Interviewer: The target is bacterial 5-deoxy-glucuronate isomerase: MVHNLDGINYGENVLCKINGENKEMLMDISIDKLKQGEHKEYNEKNKEIAVLILTGKVKITWLNNSEIMQRKSVFDEDPWCLHVPKATKVTIEAEEESELIIQCTGNKESFTAKFYAPEDCQSDIFGEGTWNGTARRVVRTVFDYKNAPYSNMVMGEVITYPGKWSSYPPHHHPQPEVYYYKFNKPQGLGLCLIGDDAYKISDNSFATIPGGLVHPQSSAPGYAMYYCWMIRHLENNPWVDRIDVPEHKWLWEKDVKIWPEK

The starting nanobody, numbered sequentially along its chain, is: QVQLQESGGGLVQPGGSLRLSCSASGSISSIFSMGWYRQALGKQRELVANINDSGSTHYIDSVKGRFTISRDNAKNMVYLQMNSLKPEDTAVYFCNALKRSEEYPPGYYIYWGQGTQVTVSS

This is the structural model for those sequences.
């Protein structure tokens, strides 16, 4: 299902809560907007926390460590993220008006906190040279099972090029997933399929994707579509990759021909 | 298409040592990482240690300094040396492997072993 946040208000803008809104996503996810000079504290006794900056400049502090996260545009700059285990106090001081994604879920594991700088989350370009470039997108993985096997979550970013597809070929997985969307212009639009339903995507939309539902998407011509993708690993069934829909697997064939070729 | 077989579990007294072994067979090229997980009775499976193909390791805090993961790529083996064992280390220990498929569709796949019981009791 796709939802709209009617703009981002100062404070917490909730996408889902484990014991509340969209609880089937099994995560606490919010967009937190801070005023310049504002302080915010996160301290979860039983949950891991990921803090990703969307825009602005903040000083972030944990376990006697301190770092600056600064970002002008999710489109032009790779992300900064702090990922901490349960019972780890995180303190944010906003040096500018700032927007953050906060992702939490339950995790009994006491792992070592990790600070991800842009060089740890560099953009890769996918879909270049396949299907006549119609699924060209930027992918940035902050953490997943490969680099964070101790985590119950996945966090990454995608930029769908104008007029192109992402989350493609059509696929699914049993793990629930949330997308949070931005466009390079506030009037930008896109489309997402979730199962058999079609949804319009607008700036500050978010998608809640229950397990097993196919979810390909595209951006309208002229508009770049950013989304942060957040997945909850399931017990004994971590997300490691997607499950392609069989009737579309021909798209992966070597030397596949796309109309009007032959 | 990756088969994993654990061995080396058993009964040991507190303060004792065990070495777990995991043998990988089948389509074992392109294994990115191998690891050990454990599941105590009535609890969720938890990571213990992980080692990737460059030799980088990760341990949970409760085993750090007591357990050592190692990998022998020539023999397709991963080991968990467990020293200074405590009753709270009692669990079924599972080996896993994360493999990149080079065929269509390309992707990552996780494989699990059957598990081996470790019991630490006086």
């Amino acid at each position: 299902m796709v939802h709209n946040l009617d703009g981002i208000n100062y404070g917490e803008n909730v996408l889902c809560k484990i014991n509340g809104e969209n609880k089937e996503m099994l995560m606490d996810i919010s967009i937190d907007k801070l005023k310049q000079g504002e302080h915010k504290e996160y301290n979860e006794k039983n949950k891991e926390i990921a803090v990703l900056i969307l825009t602005g400049k903040v000083k972030i502090t944990w376990l006697n460590n301190s770092e600056i996260m600064q970002r002008k545009s999710v489109f032009d700059e790779d992300p900064w993220c702090l990922h901490v285990p349960k019972a780890t106090k995180v303190t944010i001081e906003a040096e500018e008006e700032s927007e953050l994604i906060i992702q939490c879920t339950g995790n009994k594991e006491s792992f070592t906190a990790k600070f991800y700088a842009p060089e740890d989350c560099q953009s890769d370009i996918f879909g270049e040279g396949t299907w006549n470039g119609t699924a060209r997108r930027v992918v940035r993985t902050v953490f997943d099972y490969k680099n964070a096997p101790y985590s119950n979550m996945v966090m990454g970013e995608v930029i769908t090029y104008p007029g192109k597809w992402s989350s493609y070929p059509p696929h699914h997985h049993p793990q629930p997933e949330v997308y949070y969307y931005k466009f390079n212009k506030p009037q930008g639009l896109g489309l997402c399929l979730i199962g058999d339903d079609a949804y319009k995507i607008s700036d500050n939309s978010f998608a809640t994707i229950p397990g097993g539902l196919v979810h390909p998407q595209s951006s309208a011509p002229g508009y770049a579509m950013y989304y942060c993708w957040m997945i909850r690993h399931l017990e004994n069934n971590p997300w490691v990759d997607r499950i392609d829909v069989p009737e579309h697997k021909w798209l992966w064939e070597k030397d596949v021909k796309i109309w009007p070729e032959k | 298409q990756v088969q994993l077989q654990e061995s080396g579990g058993g009964l040991v007294q507190p303060g004792g040592s065990l070495r777990l072994s995991c043998s990988a067979s089948g389509s074992i090229s392109s294994i990115f990482s191998m690891g050990w997980y454990r599941q105590a009775l009535g609890k969720q499976r938890e990571l213990v240690a992980n080692i990737n193909d460059s030799g980088s390791t990760h341990y949970i805090d409760s085993v750090k300094g007591r357990f050592t993961i190692s990998r022998d790529n020539a023999k397709n083996m991963v080991y968990l040396q467990m020293n200074s064992l405590k009753p709270e280390d009692t669990a079924v220990y599972f080996c896993n492997a994360l493999k990149r498929s080079e065929e269509y569709p390309p992707g990552y796949y996780i494989y699990w072993g059957q598990g081996t019981q470790v019991t630490v009791s006086s």

Designer: All structures and binding changes here are computed predictions, and none is confirmed by measurement.

Interviewer: Is Y104F+G107Y likely to make the binder stickier?

Designer: No, it is predicted to be less sticky. In CDR3, Y104 rests against target W252, and G107 grazes target D241. The mutant loses a hydroxyl and replaces a flexible glycine with a bulky ring, but it has no reliable pose to show which matters.

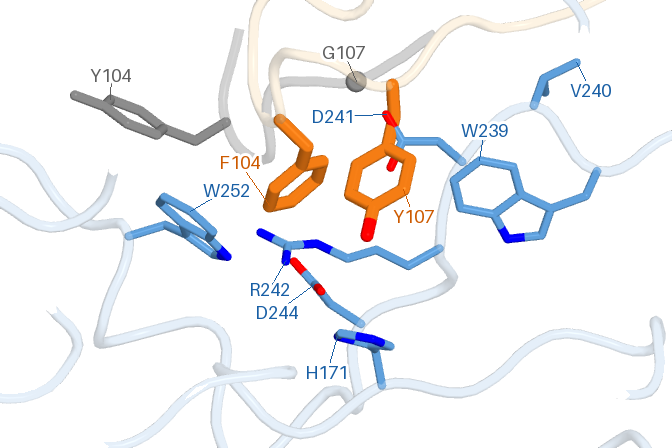
Y104F+G107Y overlaid on the earlier pose near target D241 and W252, with old side chains gray, new ones orange and target residues blue. Only one of the repeated predictions is pictured each time, with dashes for its possible hydrogen bonds; the discussion ignores those that don't recur across predictions.

Interviewer: Quick check on F32K+N96E: gain, loss, or wash?

Designer: A predicted loss. F32 in CDR1 lies against target K146, and N96 in CDR3 hydrogen-bonds to target Y145. The mutant's placement is uncertain, but lysine may repel K146, and the longer, charged glutamate may spoil the hydrogen bond.

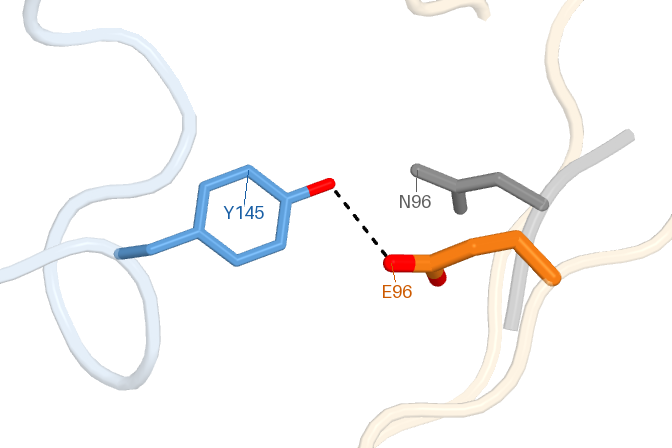
N96E beside target Y145.

Interviewer: Could N50D+G107S cost the binder some grip?

Designer: Yes, the modelled grip loosens. N50 in CDR2 sits against target P149, whose nonpolar ring offers a charge little compensation, and serine may constrain the loop at binder position 107. Without a dependable pose, both explanations are guesses.

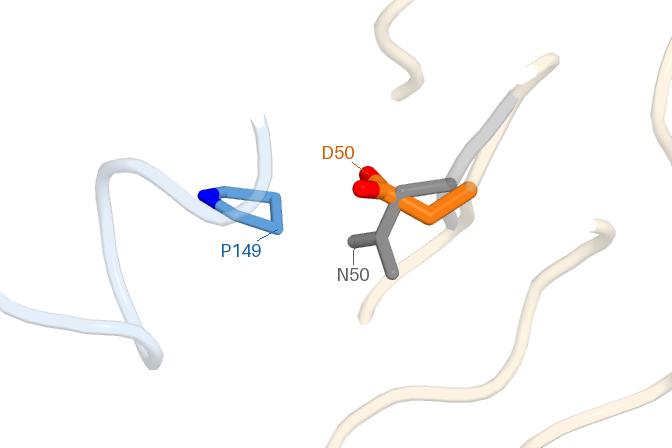
N50D overlaid on the earlier pose beside target P149.

Interviewer: Is H58Y+I110L a tighter or looser binder than the working design?

Designer: Much tighter, by prediction, and it becomes the working design. In CDR2, H58 touches target Y150, while tyrosine also reaches F111. In CDR3, leucine keeps isoleucine's contacts with target Y145 and V240 and adds P238. Binder Y37 loses its packing against Y145. Broader nonpolar contact plausibly explains the gain, though either mutation could be responsible.

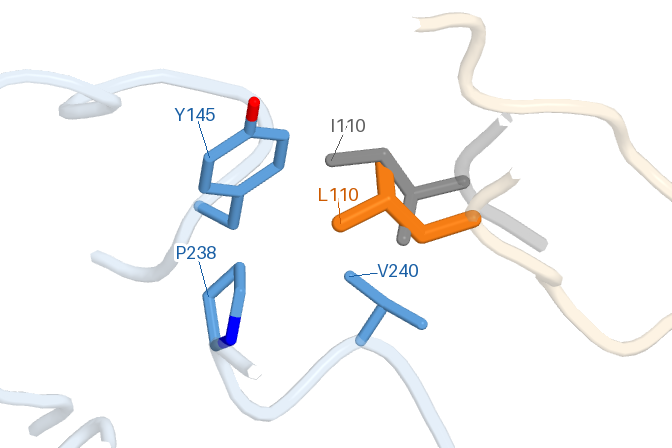
I110L with target Y145, P238 and V240.

Interviewer: What does N52T+E103L do to the strength of the complex?

Designer: It is predicted to weaken it greatly. Neither N52 in CDR2 nor E103 in CDR3 touches the target consistently, before or after mutation, so the contacts don't explain this.

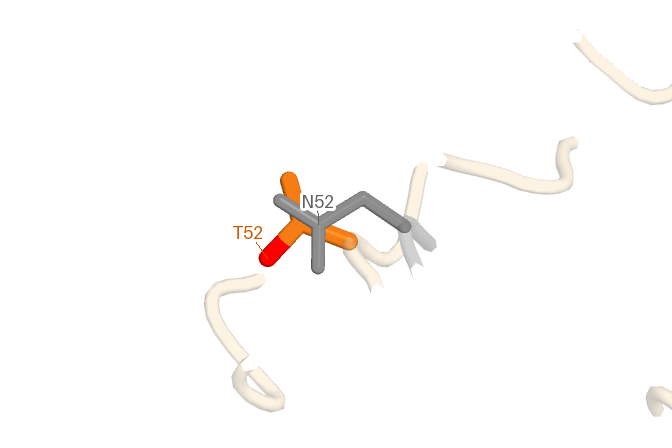
N52T, with no target residue close enough to draw.

Interviewer: Is Y58H+G107L likely to make the binder stickier?

Designer: Yes, it is predicted to be stickier, and both mutations carry forward. Restoring histidine gives up target F111 but keeps Y150. Where glycine only brushes target D241, L107 packs against D241 and R242. Even charged residues have carbon segments that leucine can cover, which may outweigh the lost contact.

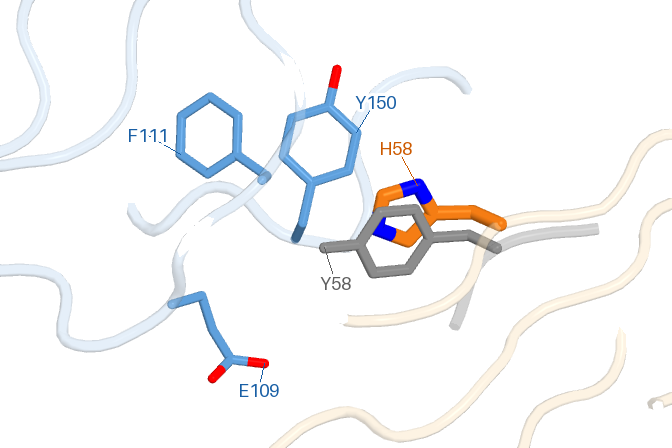
Y58H with target E109, F111 and Y150.

Interviewer: F32H+L110I: gain, loss, or wash?

Designer: A large predicted loss, with no trustworthy pose. Histidine offers target K146 a smaller, more polar ring than phenylalanine does. Isoleucine branches closer to the backbone than leucine and may no longer reach target P238. Either could contribute.

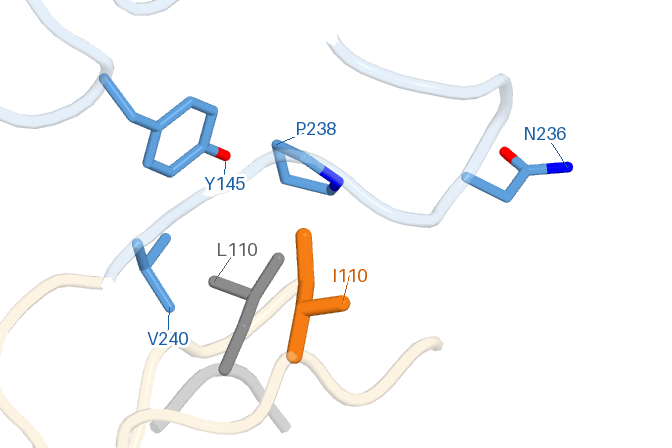
L110I among target Y145, N236, P238 and V240.

Interviewer: Could F32W+L98Y cost the binder some grip?

Designer: Yes, the computed grip loosens sharply. L98 in CDR3 nestles among target Y145, K146 and V240, and binder F32 also touches K146. Enlarging both may crowd that patch, though the mutant cannot be placed with confidence.

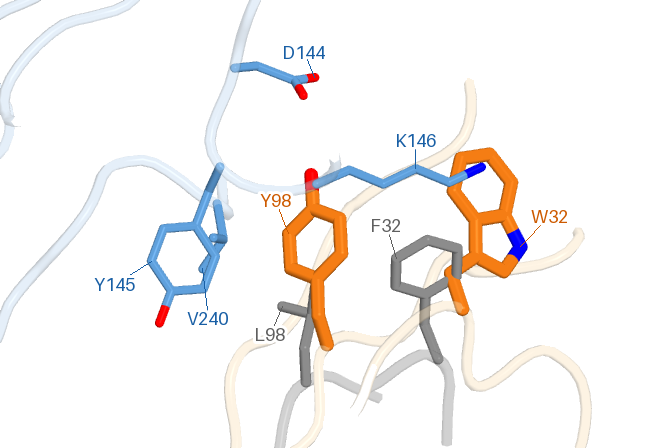
F32W+L98Y with target D144, Y145, K146 and V240.

Interviewer: Against the working design, is L98I+L107A tighter or looser?

Designer: Much looser in the prediction. Isoleucine changes the shape presented to target Y145, K146 and V240, while alanine probably covers less of target D241 and R242. No convincing pose emerges, so poorer packing remains an inference.

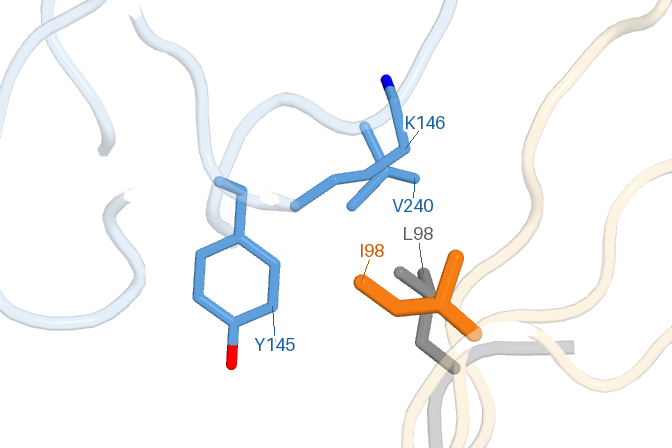
L98I beside target Y145, K146 and V240.

Interviewer: What does Y104F+P105A do to the complex?

Designer: It weakens the predicted binding greatly. Both original CDR3 residues lean on target W252. Losing the tyrosine hydroxyl and proline's rigid ring may unsettle that stretch of loop, but the new contacts are uncertain.

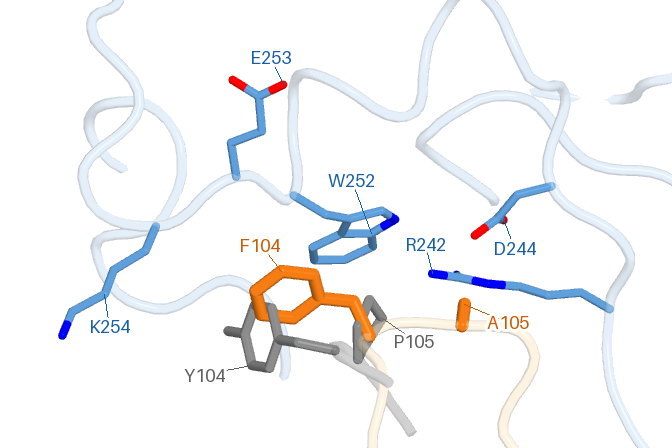
Y104F+P105A overlaid on the earlier pose near target R242, D244 and W252.

Interviewer: Is N50L+Y109V likely to make the binder stickier?

Designer: No, it is expected to be less sticky. Binder position 50 still meets target P149, and 109 still only skims target V240. Elsewhere, target Y145 loses its hydrogen bond from binder N96 and its packing with L110. Framework D61 gains hydrogen bonds to target E109 and the backbone of S110, but approaches E109's negative charge. The weaker hold on Y145 may outweigh those new bonds.

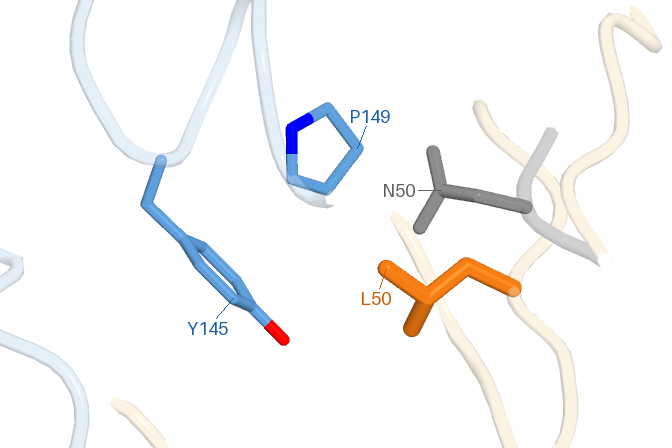
N50L with target Y145 and P149.

Interviewer: And I28T+L110I: gain, loss, or wash?

Designer: A large computed loss, without a reliable pose. I28 in CDR1 has no lasting target contact, whereas L110 touches target Y145, P238 and V240. That casts suspicion on L110I again, although an indirect effect of I28T remains possible.

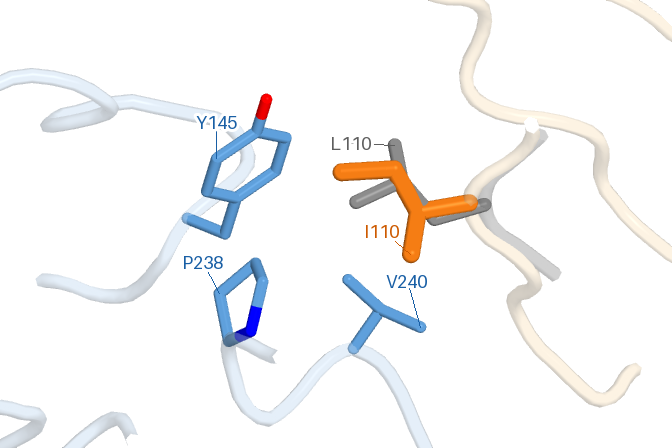
L110I overlaid on the earlier pose with target Y145, P238 and V240.

Interviewer: Could Y104F+P106L cost the binder some grip?

Designer: Yes, the predicted grip loosens greatly. In the working design, Y104 meets target W252 and P106 grazes target D241. The mutant binds in a different modelled pose, with F104 against target N46, N107 and K108. Its L106 touches target I18, K47 and G106 and makes a backbone hydrogen bond to target R232. Removing proline may reshape CDR3, and the new contacts apparently don't compensate.

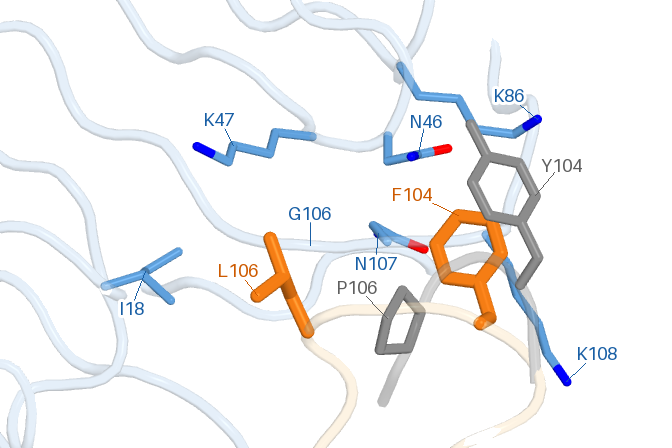
Y104F+P106L near target I18, N46, K47, G106, N107 and K108, with the old binder overlaid on the new pose.

Interviewer: Is H58E+L107D tighter or looser than the working design?

Designer: Far looser, by prediction. Glutamate replaces a ring resting on target Y150, and aspartate replaces the leucine against target D241 and R242. The pose is uncertain, but carboxylates are costly to shield from water, and D241 may repel the aspartate despite the neighbouring arginine.

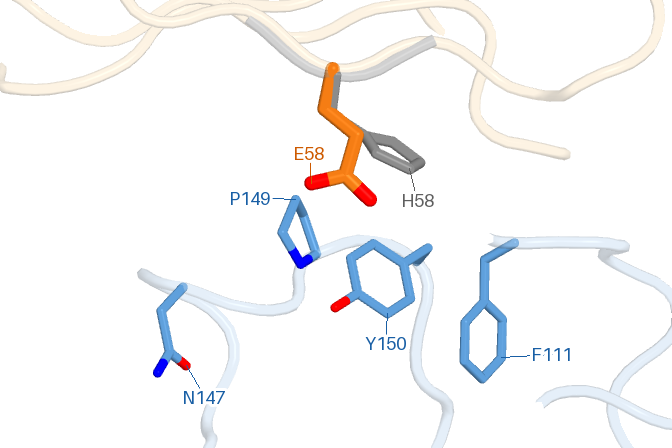
H58E overlaid on the earlier pose near target F111, P149 and Y150.

Interviewer: Which design comes out best overall?

Designer: The starting nanobody with G107L+I110L, predicted to bind far more tightly than the original, with a confidently modelled interface: QVQLQESGGGLVQPGGSLRLSCSASGSISSIFSMGWYRQALGKQRELVANINDSGSTHYIDSVKGRFTISRDNAKNMVYLQMNSLKPEDTAVYFCNALKRSEEYPPLYYLYWGQGTQVTVSS

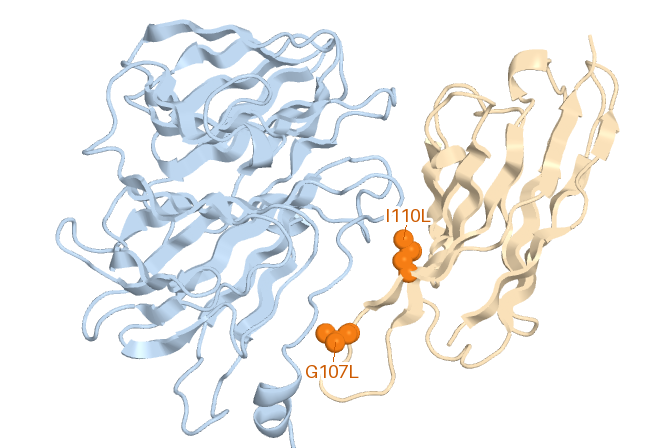
The final complex, with the target pale blue, the binder pale orange and the G107L+I110L side chains as orange spheres.

Interviewer: What does this target want from a binder?

Designer: The predictions favor closely fitted nonpolar side chains against its loops. In CDR3, that means leucine at 98 against target Y145, K146 and V240, at 107 against D241 and R242, and at 110 against Y145, P238 and V240. Because mutations come in pairs, no single residue's contribution is isolated.

They also favor keeping the binder's rings: F32 on target K146, histidine or tyrosine at 58 on target Y150, and Y104 and P105 on the target's helical W252. Binder Y108, never varied, covers target K146 and V240 and hydrogen-bonds through its backbone to D241. Neutral polar groups complete the fit, with binder Y37 and N96 hydrogen-bonding to target Y145, and N50 beside target P149.

The predictions disfavor mutants that put charges at binder positions 32, 50, 58, 96 or 107, enlarge 32 and 98 together, swap leucine for isoleucine at 98 or 110, or replace Y104 along with a neighbouring proline. Shape appears to matter as much as hydrophobicity, and even loop residues without steady target contacts need care.